# Editing a minibinder against 8-oxo-dGTP diphosphatase

The target was a Bacteroidota 8-oxo-dGTP diphosphatase, an enzyme that clears an oxidized nucleotide before it can enter DNA. Its site combined exposed strands with a neighboring helix and loops, offering hydrophobic side chains flanked by lysines.

Target sequence: MQSAIRVTCAIIFENKQVLCAQRSKNMSHPLLWEFPGGKIEERETESACIIREIKEELNIEINILERLESHYHTYPQKKEIELIPFICGYKSGNFKLKEHKEIRWVPICEIDQLDWAAADIPIMKFILNKYCSLQKISK

Starting 66-residue minibinder: MKNLSDKELEKIVKKAVKEILKSKFVSKKDKKQLREYFKILLGYIYDDLSEENKEKIKKLFDKKFQ

Here is the predicted structure of the unmutated complex.
């Protein structure tokens, strides 16, 4: 079967910033930046997955506000990934990193300054283009 | 600081409300969540508005959900 691996990710907003997470040196695609999330488990909904993954990885609570269209990516010699992004708000909690090297609240208009994992780049660009309204003013 | 016309404010609110109403995740009864999503959709525009425009856009938004 050639179905894509389904992976959720969260674009978490707070105070005109987006939460970005740096992969550890021990992970695949090490030290690159991503939107945090993870693989959907058997019999798990997309929504349940992203809430669980964010709690497990970062120890915070989020509000889901919208599901964005999936983005598909295939790394060389790897199975295709369906990356399922959710627009989220930060709800509560104190960060405790399980696997990531670093998390960073990044102003929306500056997120393209990070070194992103390839699968995340189309989503990062979409967020930049849609939510960075200051681009019109700063010209 | 931007001082937008009433027409411009109404267009912004209409676009934001349209997106919010499409969401299956936001309850129309949860005013706090509605305002949170609205501010996200406005992005930096909201912080750059005059205080008068901030009050007007807030009232326009609240009226759509009342």
């Amino acid at each position: 079967m050639q179905s894509a691996i389904r992976v959720t990710c969260a674009i978490i907003f707070e105070n005109k910033q987006v939460l970005c997470a740096q992969r550890s040196k021990n992970m695949s695609h090490p030290l690159l930046w991503e939107f945090p999330g993870g693989k959907i488990e058997e019999r798990e909904t997309e929504s349940a997955c992203i809430i669980r993954e964010i709690k497990e990885e970062l120890n915070i609570e989020i509000n889901i506000l919208e599901r964005l269209e999936s983005h598909y990516h295939t790394y060389p010699q790897k199975k295709e990934i369906e990356l399922i992004p959710f627009i989220c708000g930060y709800k509560s909690g104190n960060f405790k990193l399980k696997e990531h090297k670093e998390i960073r609240w990044v102003p929306i208009c500056e997120i393209d300054q990070l070194d992103w994992a390839a699968a995340d780049i189309p989503i990062m660009k979409f967020i930049l283009n849609k939510y960075c309204s200051l681009q019109k003013i700063s010209k | 600081m931007k001082n937008l016309s009433d027409k411009e404010l109404e267009k912004i609110v209409k676009k934001a409300v349209k997106e919010i109403l499409k969401s299956k995740f936001v309850s129309k009864k949860d005013k706090k969540q509605l305002r949170e999503y609205f501010k996200i959709l406005l992005g930096y525009i909201y912080d750059d508005l005059s205080e008068e425009n901030k009050e007007k856009i807030k009232k326009l938004f609240d009226k759509k959900f009342q």

All structures, and all judgments of whether an edit helped binding, were computed rather than measured.

Initially, binder residues F25, V26, Q33 and Y37 gathered around target L65, while binder I40 lay against target F13 and Y131. Binder E19 and D47 formed salt bridges with target K130 and K16, respectively.

## Helix 2 and its flanking loops

Trial 1 combined K39F and Y44I. Binder K39, in helix 2, grazed target K16, while Y44, in the following loop, touched target K16 and C109 and hydrogen-bonded to the K16 backbone. With these edits installed, the binder was predicted to be far inferior to the start, with no reliable pose. Isoleucine cannot supply tyrosine's side-chain hydrogen bond, but either edit could have been responsible.

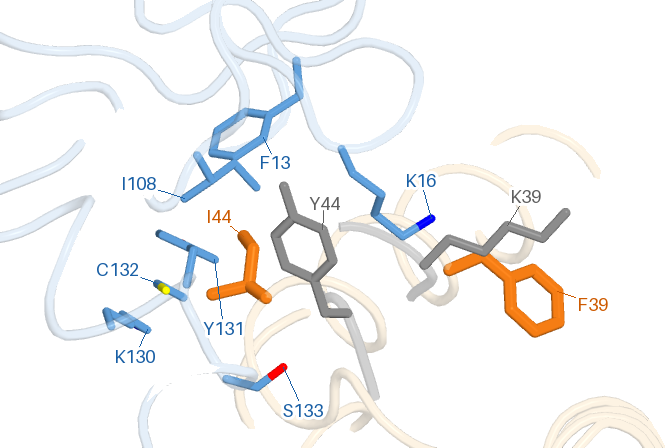
Y44I and K39F laid onto the earlier pose near target F13, K16 and Y131, with old side chains gray, new ones orange and target residues blue. Here and below, any dashes link polar atoms that lie close in one sampled model; the text goes by what most predictions agree on, which may be fewer bonds.

Trial 2 made S23N, E36V and Y44F. Binder loop residues S23 and Y44 hydrogen-bonded to the target backbone at L65 and K16, while E36 on helix 2 skimmed the strands. The variant underperformed the running best by a wide predicted margin and could not be placed confidently. Disturbing both hydrogen bonds may have contributed.

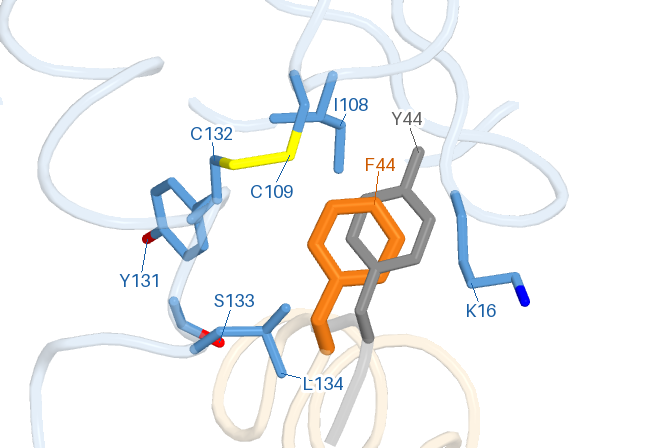
Y44F near target K16, I108 and C109.

Trial 3 paired Y44F, removing the hydroxyl near target K16, with I40V, shortening the helix 2 side chain against target F13 and Y131. Carrying both, the binder was impaired in predicted binding. V40 kept its partners, F44 moved to target I108 and Q135, and binder E36 gained a hydrogen bond to target N63. That gain perhaps failed to offset thinner packing or the lost K16 bond.

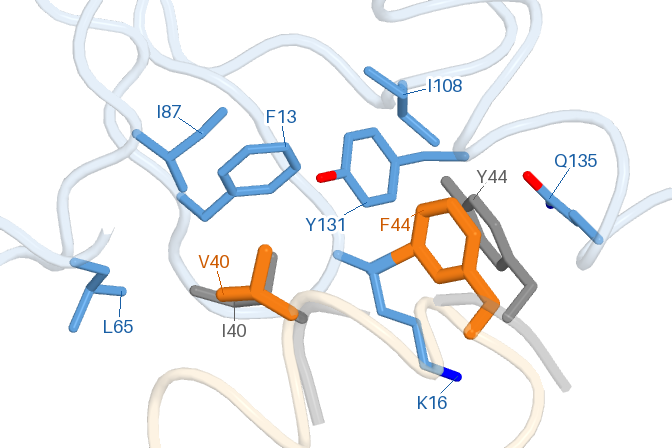
Y44F and I40V among target F13, I108, Y131 and Q135.

Trial 4 introduced E19R, at helix 1's salt bridge to target K130, and I40T, facing target F13 and Y131. These seemed to leave predicted affinity far lower, and no dependable pose emerged. Arginine could repel the lysine, and threonine would bring a polar hydroxyl into an aromatic patch.

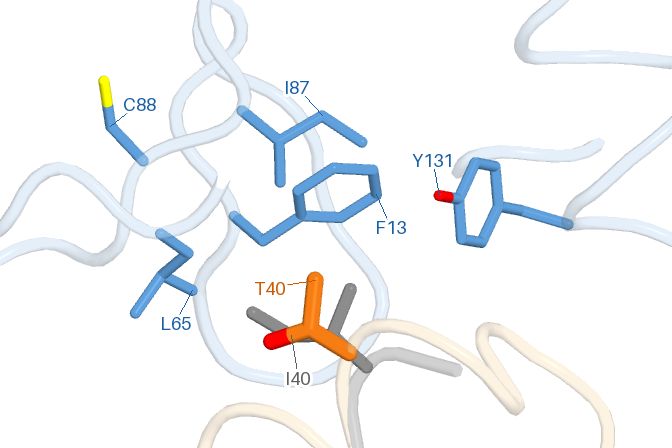
I40T near target F13, I87 and Y131.

Trial 5 brought Q33V, K39W and D47K. On helix 2, Q33 rested on target L65 and K39 brushed target K16, the salt-bridge partner of binder loop residue D47. The set was flagged for a large predicted affinity loss, with its placement uncertain. Facing one lysine with another was a plausible cause, though not isolated.

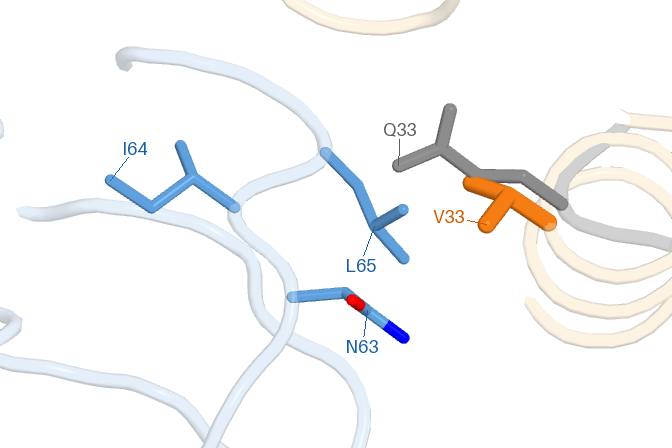
Q33V beside target N63, I64 and L65.

## The strand face and its surroundings

Trial 6, still built on the start, made F25Y, G43P and I45A, all in loops. Binder F25 covered target I64 through R67 and F86, G43 lightly met target K16, and I45 had no steady partner. Modelled binding was judged better, and this became the running best. Y25 kept the same neighbors, P43 and A45 both reached target I137, and binder E36 hydrogen-bonded to target N63. Proline may have stiffened its loop in a useful shape, although credit belonged to the set.

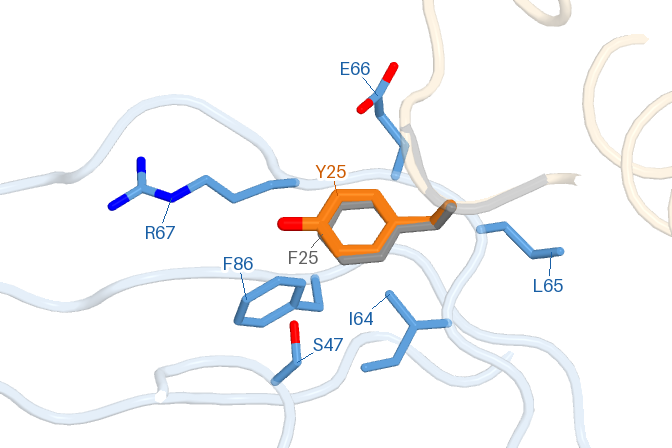
F25Y against target I64, L65, E66, R67 and F86.

Trial 7 tried V13F, Y25K and Y44F. Binder V13, in helix 1, had no lasting target contact, Y25 lay across the strands, and Y44 now touched target C109. The resulting binder was predicted to be far inferior and lacked a trustworthy pose. A flexible, charged lysine would probably replace the broad ring at position 25 poorly.

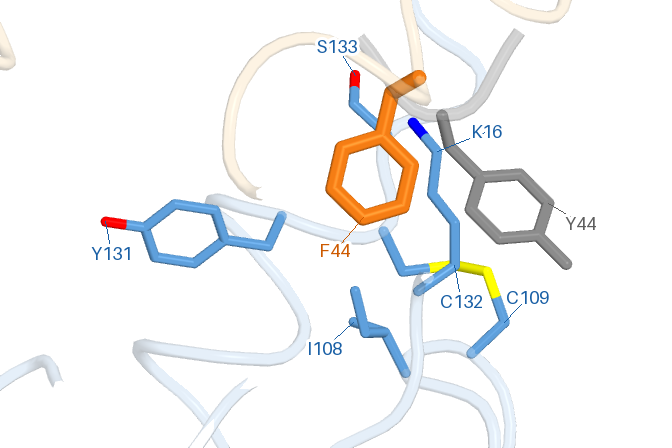
Y44F laid onto the earlier pose near target K16, I108 and C109.

Trial 8 made only E36Q, where the binder's glutamate hydrogen-bonded to target N63 and touched L65. It outperformed the running best in predicted binding and was carried forward. Q36 kept the N63 bond, settled against target G89 and added a hydrogen bond to the target's Y90 backbone. An amide can donate hydrogen bonds as well as accept them, which likely suited this spot better than a carboxylate.

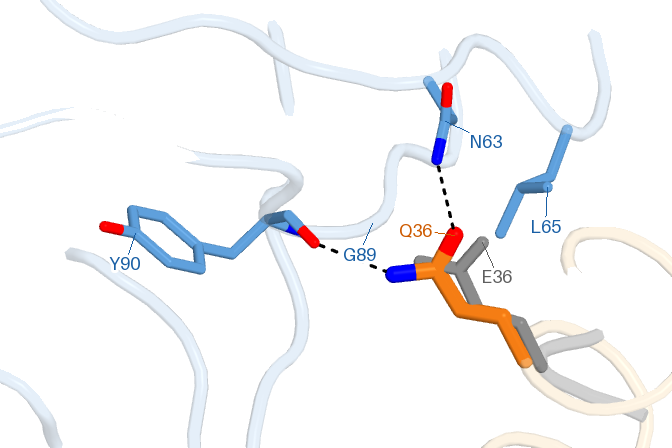
E36Q with target N63, L65, G89 and Y90.

## The loops on either side of helix 2

Trial 9 combined I40V, P43I and A45L. Binder I40 touched target F13 and Y131, P43 and A45 touched target I137, and the backbones of I40 and A45 bonded to target Q135. Carrying these edits, the binder was impaired in modelled binding. V40 kept its aromatic partners, I43 turned to target K16 and I108, and L45 met Q135. New contacts appeared elsewhere, but binder Y25 lost target L65. The bulkier loop may have strained the fit along the strands.

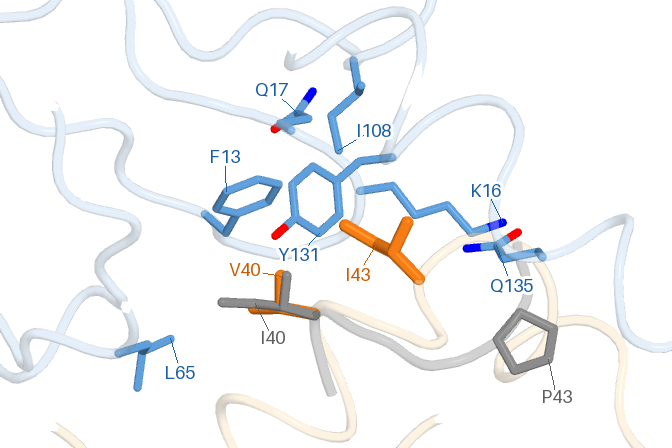
P43I and I40V near target F13, K16, I108 and Y131, with the old binder laid onto the new pose.

Trial 10 made Q36H, P43T and Y44T. Binder Q36 bonded to target N63 and Y90, P43 touched I137, and Y44 touched C109 and Q135, with a backbone bond to the latter. Predicted affinity appeared far lower. The pose shifted: H36 kept N63 but lost Y90, T43 met target K16, and T44 met F13, I108 and Y131. Binder D47 regained its salt bridge, but Y25 lost target L65 and I40 lost target Y131, suggesting that the new contacts came at the expense of central ones.

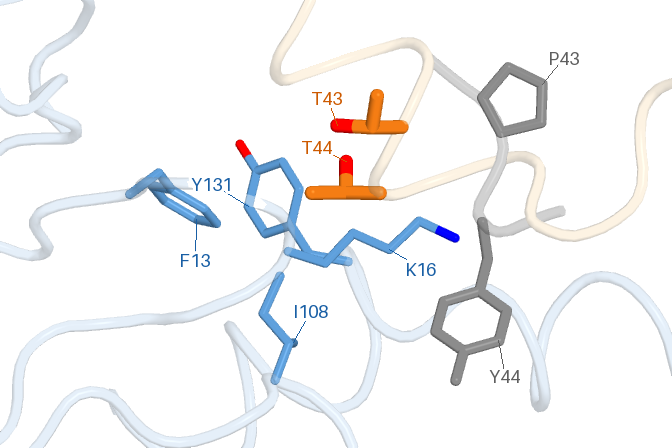
Y44T and P43T near target F13, K16, I108 and Y131, with the old binder laid onto the new pose.

Trial 11 introduced S23N, Y25K and P43G, altering the binder's bond to the target L65 backbone, its ring on the strands and its contact with target I137. The computation flagged a large affinity loss and gave no convincing pose. Lost packing, a disturbed hydrogen bond or a floppier loop could each have contributed.

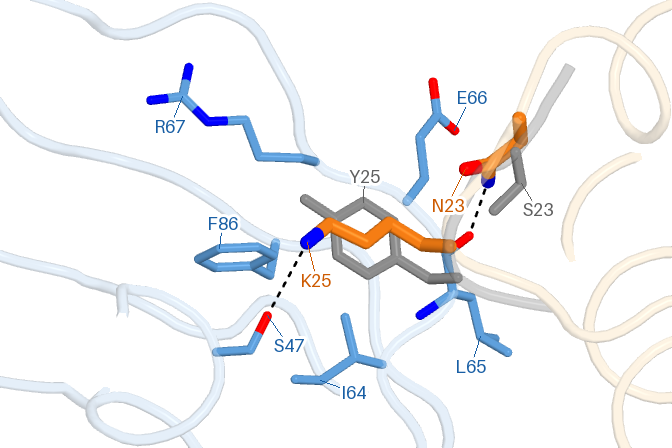
Y25K and S23N beside target L65, E66, R67 and F86.

Trial 12 paired I20V in helix 1 with K39Y in helix 2, where neither old residue steadily touched the target. Predicted binding was judged about equivalent, so the running best stayed. The backbones of binder Y39 and I40 bonded to target K16, and Q36 touched target L65. These additions brought no evident benefit.

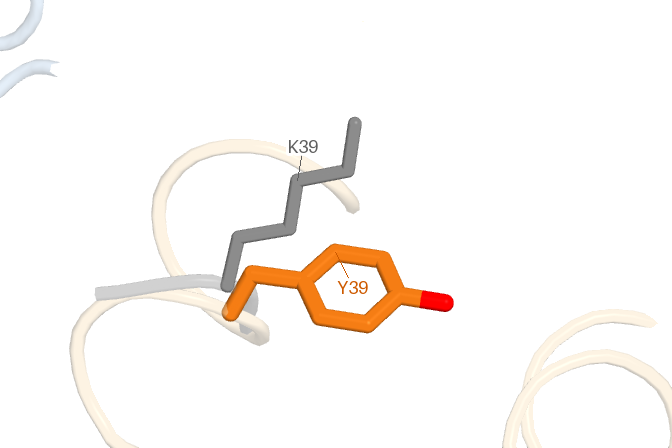
K39Y, with no target residue near enough to draw.

Trial 13 made S23G alone, removing the side chain from the binder serine that bonded to the target L65 backbone. With glycine installed, the binder was predicted to be far inferior, with no reliable placement. Serine's hydroxyl, its restraint of the loop relative to glycine, or both probably mattered.

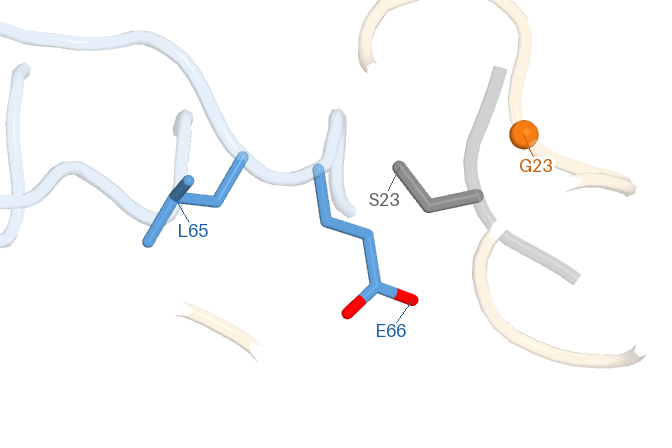
S23G beside target L65 and E66.

## Around the target's C-terminal end

Trial 14 combined Y44V and A45L. Both binder residues made backbone bonds to target Q135, with Y44 also against C109 and A45 against I137. The pair greatly underperformed the running best in predicted binding. The pose shifted, leaving V44 on target Y131 and L45 without a steady partner. Losing those backbone bonds may have been part of the cost.

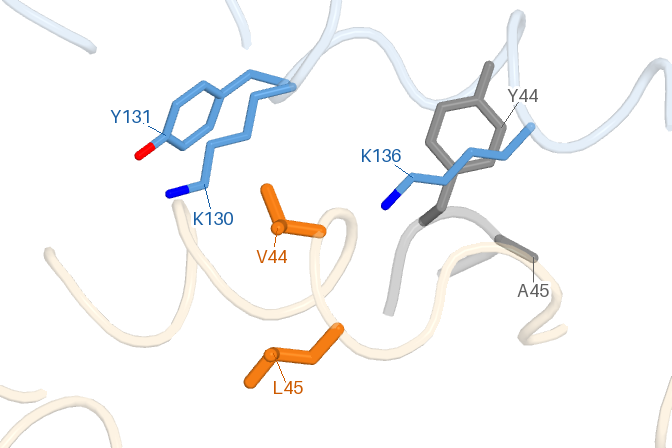
Y44V and A45L near target K130, Y131 and K136, with the old binder laid onto the new pose.

Trial 15 made S23F, Y37L and Y44H. Binder S23 bonded to target L65, Y37 leaned on it from helix 2, and Y44 met target C109 and Q135. Carrying these, the binder was severely impaired in predicted binding, and its pose was unresolved. Given trial 13, losing the serine may have been enough.

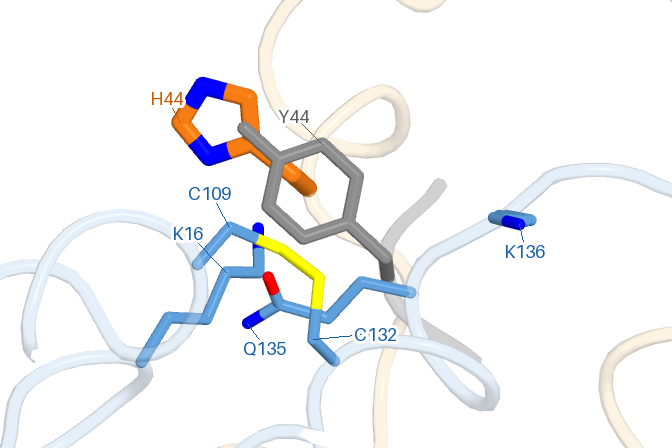
Y44H near target K16, C109 and Q135.

Trial 16 paired K2I with Y44V. Binder K2, in the N-terminal loop, grazed target S138, while Y44 held its contacts with target C109 and Q135. Predicted binding was judged better, making this the running best. I2 had no steady contact, V44 only brushed target K16, and the binder's I40 backbone gained a bond to K16. These contacts did not clearly explain the gain. Since Y44V also appeared in trial 14, the contrast pointed to harm from A45L, help from K2I, or both.

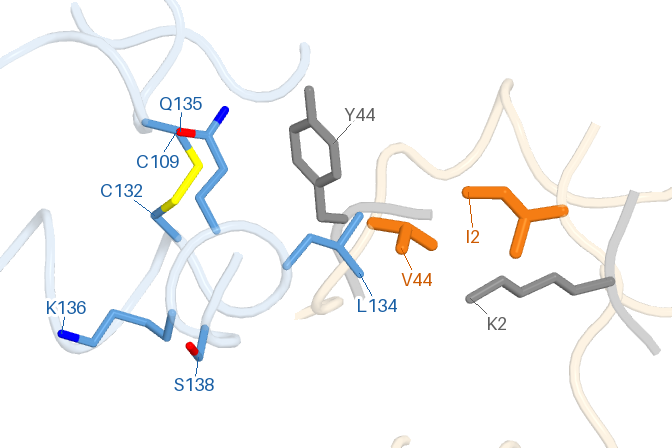
Y44V and K2I near target C109, Q135 and S138.

## The whole interface

The overall best came from trial 16 and carried K2I, F25Y, E36Q, G43P, Y44V and I45A. It was predicted to bind far better than the start, with a confidently modelled interface.

Final sequence: MINLSDKELEKIVKKAVKEILKSKYVSKKDKKQLRQYFKILLPVAYDDLSEENKEKIKKLFDKKFQ

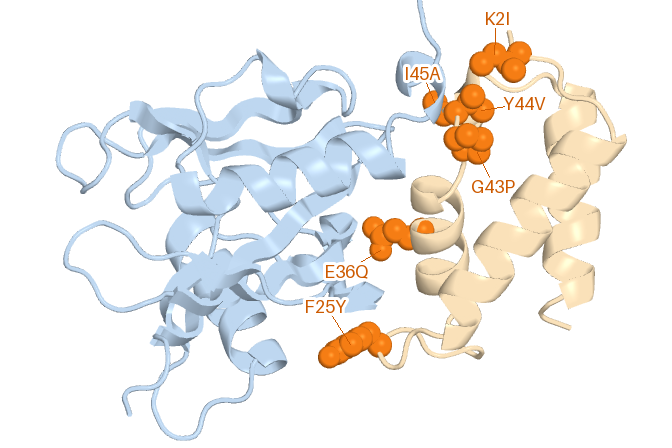
The final complex, with the target pale blue, the binder pale orange and side chains that differ from the start as orange spheres.

Along the target's strands, the predictions favored serine at binder position 23 for the L65 backbone, an aromatic ring at 25, and glutamine at 36 to link target N63 and Y90, the only gain traced to a single edit. Binder V26 and Y37 covered target L65, I40 supplied hydrophobic bulk against target F13 and Y131, and E19 paired with target K130. The binder backbone at 40 and 42 engaged target K16. In the adjoining loop, proline at 43 and a small alanine at 45 were favored together, while 44 did not always need a ring.

The clearest edit to avoid was S23G. Lysine at 25, smaller residues at 40, leucine at 45 and positive charges at 19 or 47 were also disfavored in the predictions, though each was tested only alongside other edits.